Editing a nanobody against a LysR family regulator

The target is a LysR family transcriptional regulator from Lactobacillus, possibly just one domain of it. The site is mostly helical, a largely greasy surface with polar and charged residues among the hydrocarbon.

Target sequence: MEINKLRTFVDLAKTLSFSETAENLYTSQSTISKQIKGLEKELGQKLFERNNKNVTLSDYGKLILPNAKKIV

The starting binder, a 120-residue nanobody: QVQLQESGGGLVQPGGSLRLSCAASGLPIGEAIASWYRQAPGKERELVATTEPGGFSPQYADSVKGRFTISRDNAKNTVSLQMNSLKPEDTAVYYCNLLNFSRGGLTAYWGQGTQVTVSS

The predicted pose of the binder on its target:
Amino acid sequence: MEINKLRTFVDLAKTLSFSETAENLYTSQSTISKQIKGLEKELGQKLFERNNKNVTLSDYGKLILPNAKKIV
Amino acid sequence: QVQLQESGGGLVQPGGSLRLSCAASGLPIGEAIASWYRQAPGKERELVATTEPGGFSPQYADSVKGRFTISRDNAKNTVSLQMNSLKPEDTAVYYCNLLNFSRGGLTAYWGQGTQVTVSS
């Protein structure tokens, strides 16, 4: 698992905004989305829940966030 | 090398109980997030139960809440799943999973699985 995907996860967990995280990390929203989807596929669980207007951290995402913060 | 070995699966009648065990070697479970997943034929693997390194706030899928209990034994380096009030819908291969966080990132380890069959 690449550390950069975890950095993206931690930032998105803070901003809850793909556009803001893309700005923070100097990249595109599509790159952020790919990194998050790739991480979710490797873990077999969603890290974020999405509806029409909102991005929120899933229960699984809340579980792993403290450990991810420690290593990024 | 890290190895995970599940045991405790089998055939049980509805309403019965089973206790699954996952023995880990090569990695102290006290530093990992430990989970049980299950996969029924033709379905995607789903999270059943998970516990953090301290074991303070275990989480469960809604379909198993109140019936299943995840626990750790750091001295034996094992994670267990007590399954009570079993239903036919619980029939699946159950997998142990450990997530280890280190300087190089996140590593997931998986067991080979143990079959649980709930049938009259």

Numbering runs sequentially along each chain, not by an antibody scheme. Every structure and binding effect here is computed, not measured.

At the start, the binder's CDR3 loop sets Phe101 against target Ile64, Asn67, Ala68 and Ile71, Leu106 against Met1, Leu6 and Leu43, and Leu99 against Leu43. Ile33 in CDR1 and Thr50 in CDR2 meet target Leu63, while framework residues Tyr37 and Leu47 rest on Gln45. Each mutant is built from, and compared with, the best design so far: the incumbent. Edits are always to the binder.

1. How do proline 53 to arginine, leucine 99 to proline and glycine 105 to serine together affect recognition of the target? Prediction: recognition suffers. The mutant has no reliable modelled pose. Leu99 had leaned on target Leu43, whereas Pro53 and Gly105 only graze the target. Proline may cost that packing and distort CDR3, but the three edits cannot be separated.

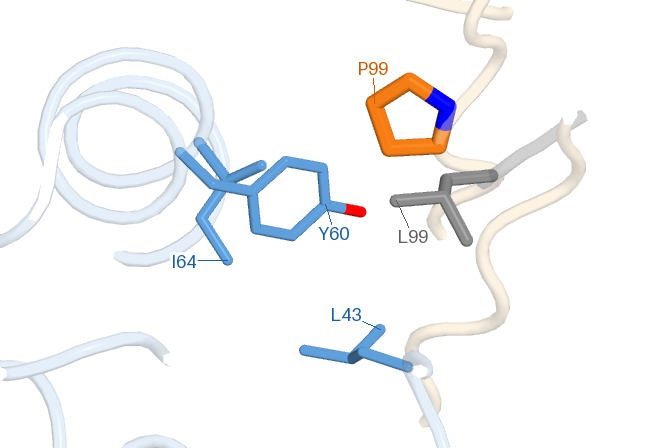
Leucine 99 to proline beside target Leu43, Tyr60 and Ile64, with the old side chain gray, the new one orange and target residues blue. Each close-up shows one of several predicted models, with close polar atoms joined by dashes; the description keeps to bonds found in a majority of the models.

2. Leucine 106 to tryptophan: keep or toss, binding-wise? Prediction: either, as binding is about the same. The larger CDR3 side chain keeps target Met1, Leu6 and Leu43 and reaches Leu39 and Ile64, while binder Gln59 settles against target Leu63. There seems to be room for a big hydrophobic ring, but the added contact brings no clear benefit. Leu106 stays.

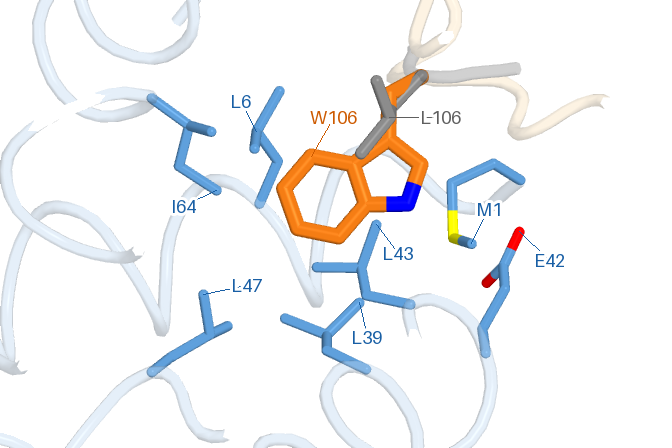
Leucine 106 to tryptophan among target Met1, Leu6, Leu39, Leu43 and Ile64.

3. Would the leucine 106 to asparagine mutant bind better or worse than the incumbent? Prediction: worse. Leucine's fit against target Met1, Leu6 and Leu43 gives way to an uncertain pose. Asparagine is similar in size, so polarity is the likely problem: these side chains offer its amide little to hydrogen-bond with.

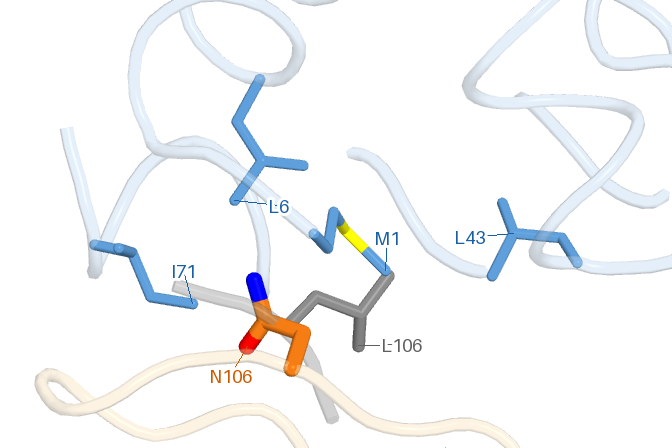
Leucine 106 to asparagine near target Met1, Leu6, Leu43 and Ile71.

4. What does glutamate 52 to phenylalanine do to affinity? Prediction: it lowers it. Glu52, in CDR2, only brushes target Leu63, and the mutant cannot be placed with confidence. A ring beside a leucine sounds attractive, but it may be too bulky here. The contacts do not settle the matter.

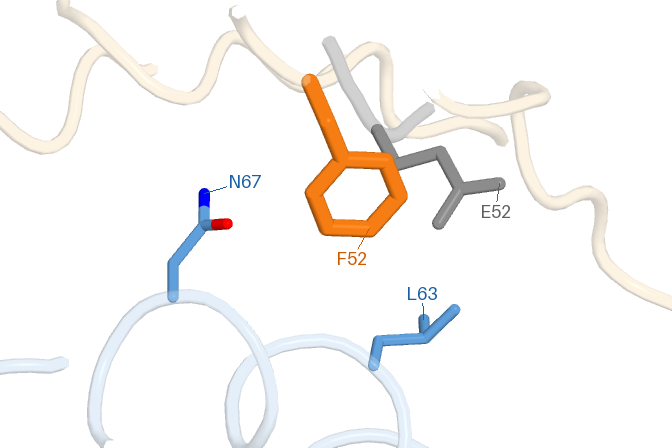
Glutamate 52 to phenylalanine near target Leu63 and Asn67.

5. Does the glutamine 59 to isoleucine mutant bind less or more avidly than the incumbent? Prediction: more avidly. Where glutamine skimmed target Asp59 and Leu63, isoleucine in this CDR2 position packs against both. Elsewhere, binder Glu31 gains a backbone hydrogen bond to target Asn67, Ile33 reaches Asn67 too, and Glu52 closes on Leu63. Branched hydrocarbon probably seats the binder more snugly on this helix. This mutant becomes the incumbent.

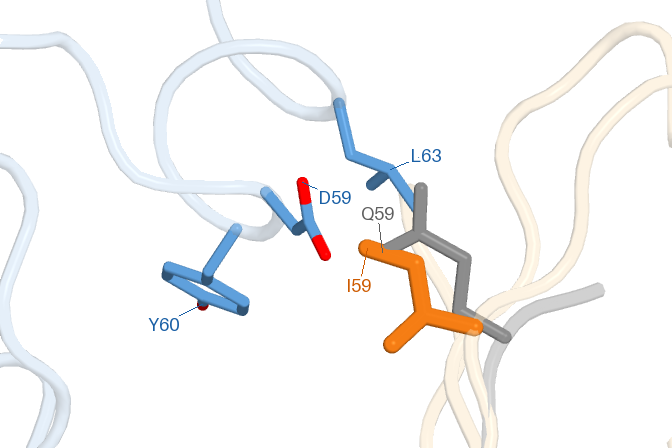
Glutamine 59 to isoleucine beside target Asp59, Tyr60 and Leu63.

6. What follows for target engagement from glycine 105 to phenylalanine? Prediction: probably weaker engagement. Gly105, in CDR3, lies lightly against target Met1, Ile3, Leu6 and Ile71, and the ring merely grazes Met1 and Ile71. Binder Glu31 and Ile33 lose their hold on target Asn67, and Phe101 loses Leu6. The bulk appears to nudge the binder out of position, so glycine stays.

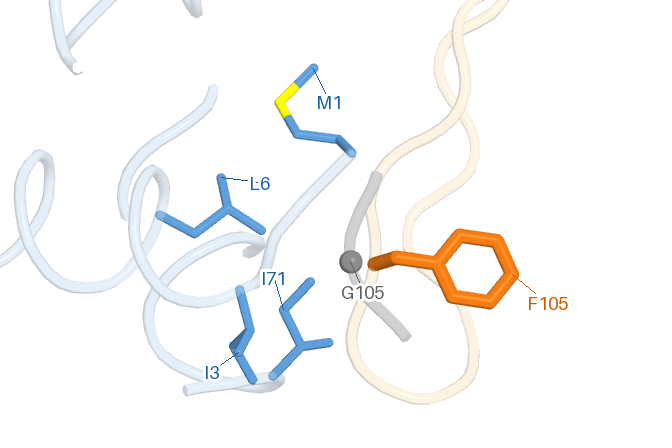
Glycine 105 to phenylalanine near target Met1, Ile3, Leu6 and Ile71.

7. How is recognition affected by isoleucine 33 to valine, phenylalanine 101 to isoleucine and leucine 106 to aspartate? Prediction: it suffers badly. No dependable pose emerges. All three original residues sat on hydrophobic parts of the target, Ile33 on Leu63 and Ile64. The edits shrink two of them and put a charge where Leu106 met Met1, Leu6 and Leu43. Any or all could be responsible.

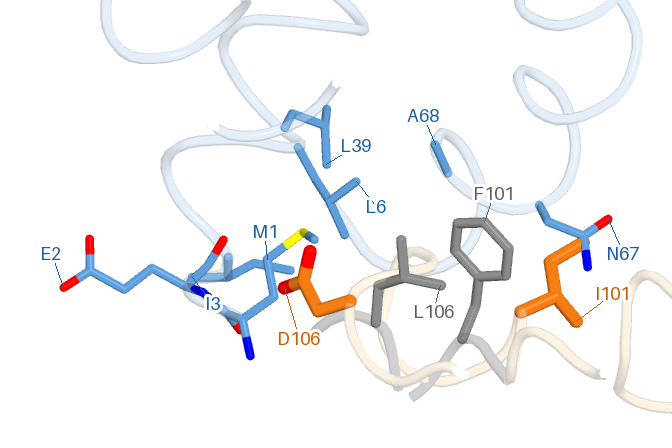
Phenylalanine 101 to isoleucine and leucine 106 to aspartate, laid onto the earlier design's pose near target Met1, Leu6, Leu39, Asn67 and Ala68.

8. Keep or toss phenylalanine 101 to leucine? Prediction: toss, because binding worsens. In the incumbent, Phe101 spans target Leu6, Ile64, Asn67, Ala68 and Ile71, and with leucine the pose becomes doubtful. Leucine is still hydrophobic, which suggests that this spot depends on the ring's size and flat shape as well.

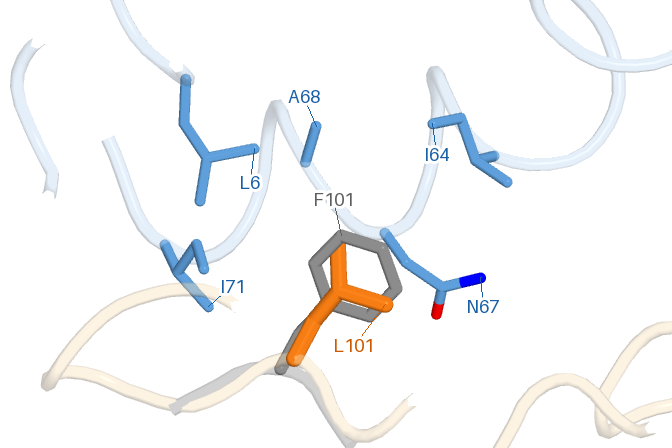
Phenylalanine 101 to leucine among target Leu6, Ile64, Asn67, Ala68 and Ile71.

9. Would a mutant with serine 57 to asparagine, phenylalanine 101 to tyrosine and serine 102 to asparagine bind better or worse than the incumbent? Prediction: much worse. The model finds no convincing arrangement. Ser57 and Ser102 had only glancing contact with target Leu63 and Ile71, respectively. That makes the closely packed position 101 the natural suspect, though this mutant alone cannot show it.

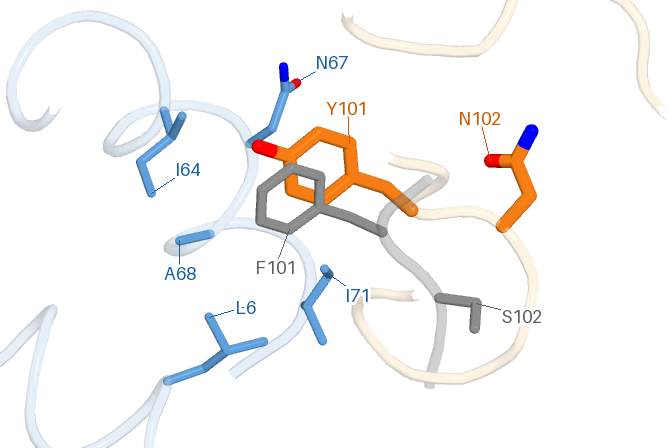
Phenylalanine 101 to tyrosine and serine 102 to asparagine near target Leu6, Ile64, Asn67, Ala68 and Ile71.

10. What does phenylalanine 101 to tyrosine, on its own, do to affinity? Prediction: it lowers it sharply. Again the pose is unreliable, so this edit suffices for a loss like the previous one. Tyrosine adds only a hydroxyl, but among target Leu6, Ile64, Ala68 and Ile71 that group probably finds neither space nor a polar partner.

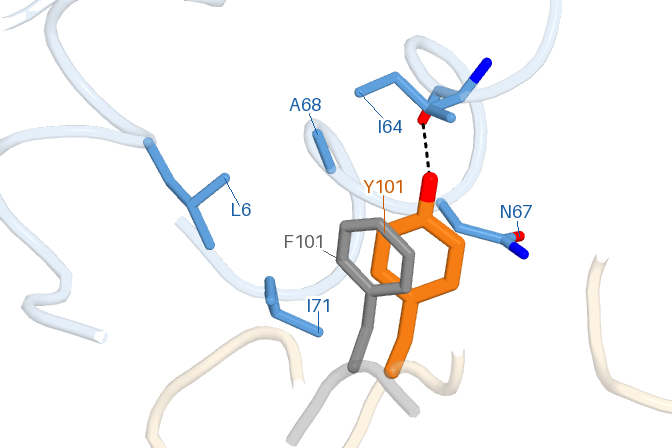
Phenylalanine 101 to tyrosine among target Leu6, Ile64, Asn67, Ala68 and Ile71.

11. With glutamate 31 to aspartate, isoleucine 59 to glutamine and glycine 105 to arginine, does the binder hold on less or more avidly? Prediction: far less avidly. The complex has no trustworthy pose. Glu31, in CDR1, had a salt bridge to target Lys70 and a backbone hydrogen bond to Asn67, and the shorter aspartate may not reach the lysine. The mutant also undoes the helpful Ile59 and puts a large charged residue at 105. Their separate costs are unknown.

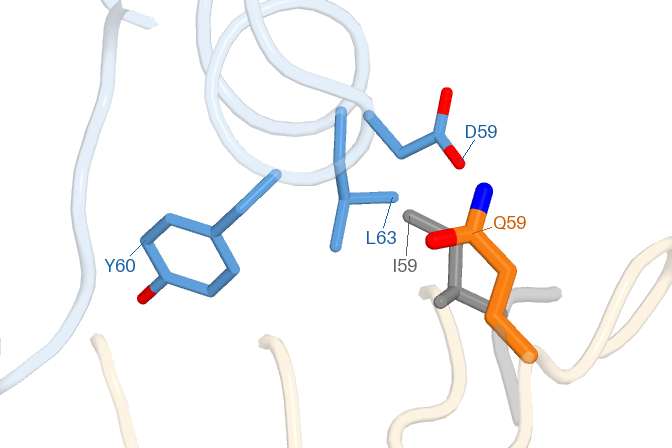
Isoleucine 59 to glutamine beside target Asp59, Tyr60 and Leu63.

12. What is the consequence of threonine 50 to valine for target engagement? Prediction: probably stronger engagement. Valine keeps threonine's contact with target Leu63 and adds Tyr60. The two side chains have nearly the same shape, with a methyl replacing a hydroxyl, so the gain likely comes from matching a greasy surface without needing more room. Val50 joins the incumbent.

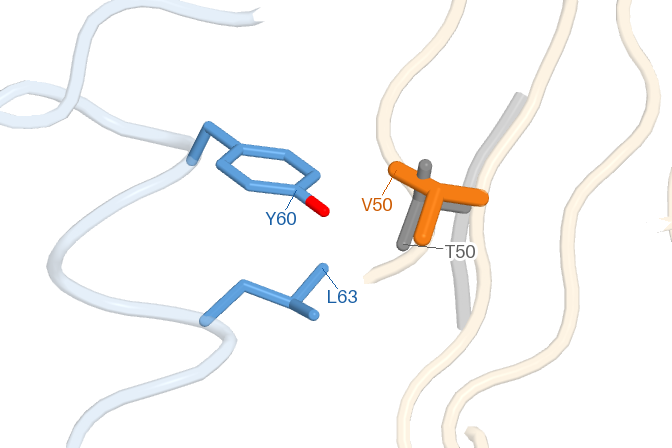
Threonine 50 to valine against target Tyr60 and Leu63.

13. How does phenylalanine 101 to isoleucine affect recognition? Prediction: recognition suffers. Isoleucine stays against target Asn67 but lets go of Leu6, Ile64, Ala68 and Ile71. Binder Leu106 also loses a backbone-to-backbone hydrogen bond with target Met1. The shorter side chain apparently cannot fill the ring's space, and the disturbance seems to spread along CDR3.

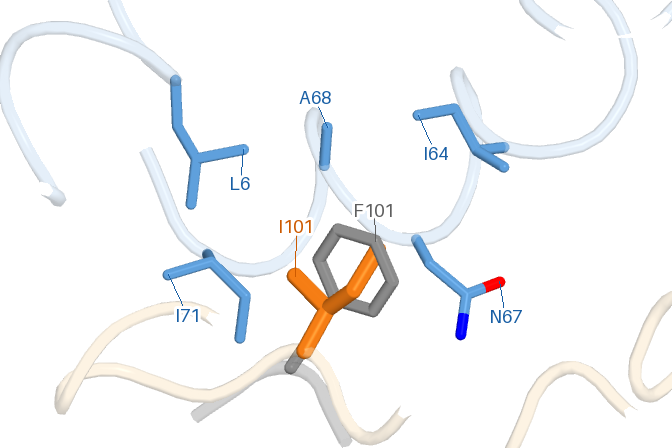
Phenylalanine 101 to isoleucine among target Leu6, Ile64, Asn67, Ala68 and Ile71.

14. Isoleucine 59 to glutamate: keep or toss? Prediction: toss, since binding worsens greatly. Isoleucine's packing on target Asp59 and Leu63 is replaced by no well-defined pose at all. Glutamate gives up a hydrophobic contact and would bring a negative charge next to the target's aspartate, where repulsion is a plausible extra penalty.

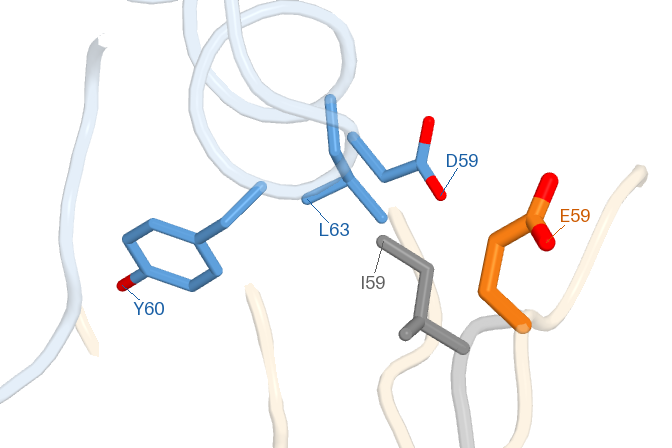
Isoleucine 59 to glutamate beside target Asp59, Tyr60 and Leu63.

15. Would the alanine 108 to isoleucine mutant bind better or worse than the incumbent? Prediction: better. Ala108, in CDR3, makes no consistent contact, while isoleucine reaches target Glu42 and Leu43. It probably extends the hydrophobic patch that binder Leu99 and Leu106 form around Leu43, and it can lie along the hydrocarbon stem of Glu42. The edit is carried forward.

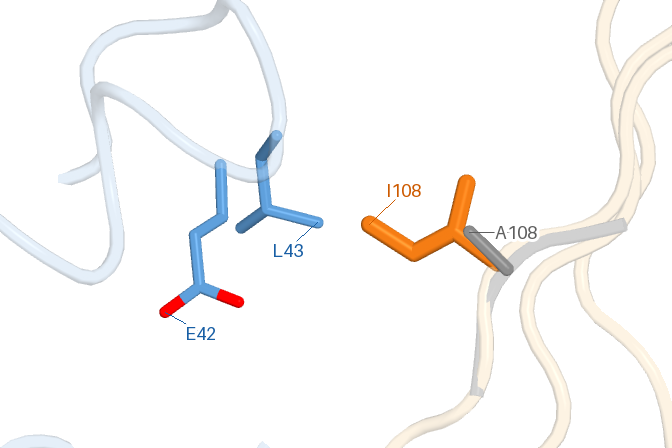
Alanine 108 to isoleucine against target Glu42 and Leu43.

16. What does leucine 106 to tyrosine do to affinity? Prediction: it lowers it. Tyrosine leaves target Met1 and Leu43 for Glu2, Leu6, Leu39 and Glu42, and forms a hydrogen bond to Glu42. Binder Ile33 also slips off target Asn67. Tryptophan was tolerated earlier and kept Met1 and Leu43, so losing those contacts is a likelier cause than size. A new hydrogen bond need not pay for displaced packing.

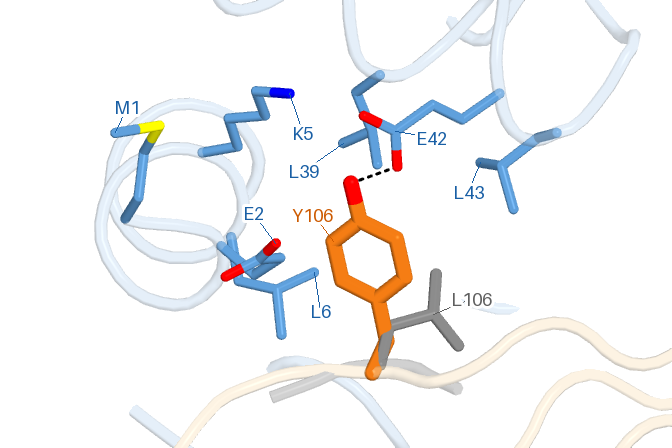
Leucine 106 to tyrosine among target Met1, Glu2, Leu6, Leu39, Glu42 and Leu43.

17. Does a mutant combining threonine 51 to glutamine, glutamate 52 to serine and proline 58 to threonine bind less or more avidly? Prediction: more avidly. These CDR2 edits all lie near target Leu63. Position 51 still only brushes it, Ser52 packs against it as glutamate did, and Thr58 makes a faint new contact. The unedited Ser57 now rests on it too. The loop may settle more closely around this leucine, but no single edit can claim the credit. All three enter the incumbent.

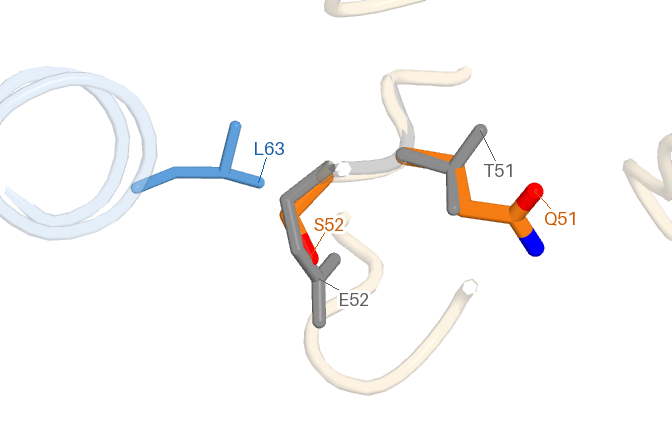
Glutamate 52 to serine and threonine 51 to glutamine near target Leu63.

18. What follows for engagement from phenylalanine 101 to valine? Prediction: probably much weaker engagement. Valine retains target Asn67 and Ile71 but misses Leu6, Ile64 and Ala68, and binder Ile108 loses target Glu42. As with leucine and isoleucine, a smaller hydrophobic side chain seems to leave the ring's space underfilled.

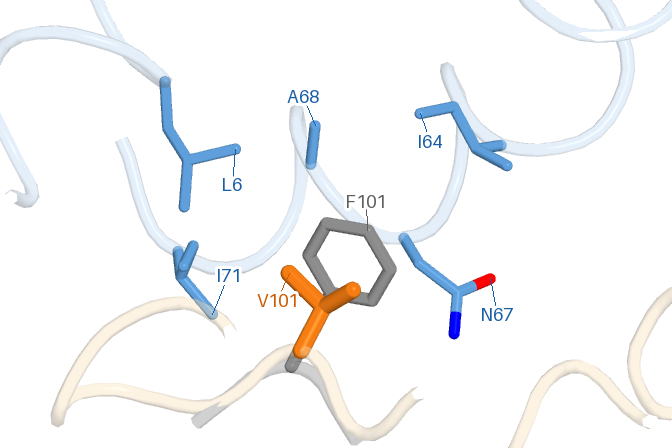
Phenylalanine 101 to valine among target Leu6, Ile64, Asn67, Ala68 and Ile71.

19. How do valine 50 to isoleucine, glycine 104 to arginine and glycine 105 to proline affect recognition? Prediction: it suffers greatly. Ile50 keeps target Tyr60 and Leu63, Arg104 trades a light touch on Met1 for ones on Ile3 and Ile71, and Pro105 has no lasting contact. Binder Leu106 picks up target Ile71 and Ile108 picks up Met1, but Ile33 and Ser57 come off Leu63 and Glu31 loses its hydrogen bond to Asn67. Replacing both glycines may reshape CDR3 and shift the binder, though Ile50 could also contribute.

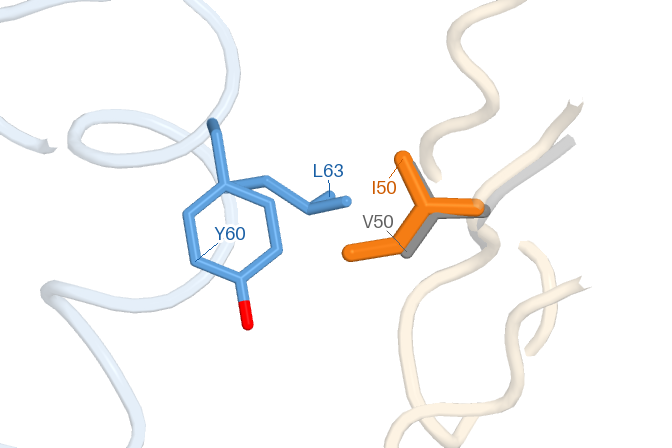
Valine 50 to isoleucine against target Tyr60 and Leu63.

The best design overall is mutant 17, which carries Val50, Gln51, Ser52, Thr58, Ile59 and Ile108. It is predicted to bind far better than the start, and its interface is modelled with confidence.

Final sequence: QVQLQESGGGLVQPGGSLRLSCAASGLPIGEAIASWYRQAPGKERELVAVQSPGGFSTIYADSVKGRFTISRDNAKNTVSLQMNSLKPEDTAVYYCNLLNFSRGGLTIYWGQGTQVTVSS

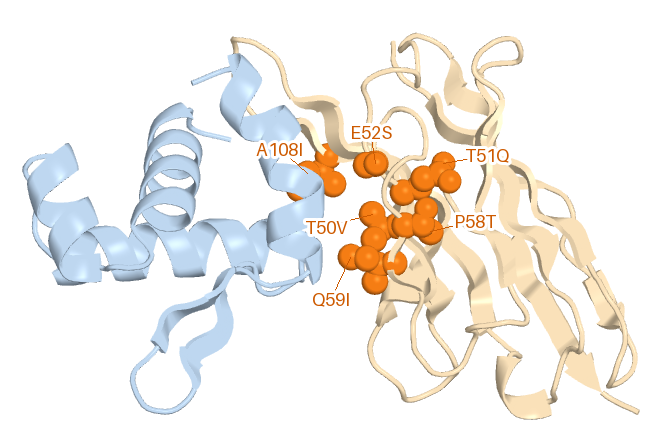
The final complex, with the target pale blue, the binder pale orange and side chains that differ from the start shown as orange spheres.

So what does this target want? The predictions favor well-fitted hydrophobic side chains. Binder position 101 calls for phenylalanine, spanning target Leu6, Ile64, Asn67, Ala68 and Ile71. Around target Leu43, they favor Leu106 and Ile108 alongside the original Leu99, with tryptophan a neutral alternative at 106. Around target Leu63, they favor Val50 and Ile59 alongside Ile33, plus Gln51, Ser52 and Thr58 as a set. Glu31 supplies polar links to target Asn67 and Lys70, although it is never tested alone.

The predictions argue against smaller side chains or a hydroxyl at binder position 101, asparagine or tyrosine at 106, a negative charge at 59 and a bulky ring at 52. Gly105 is best left alone, since every mutant that replaces it fares worse, though only phenylalanine is tried there by itself.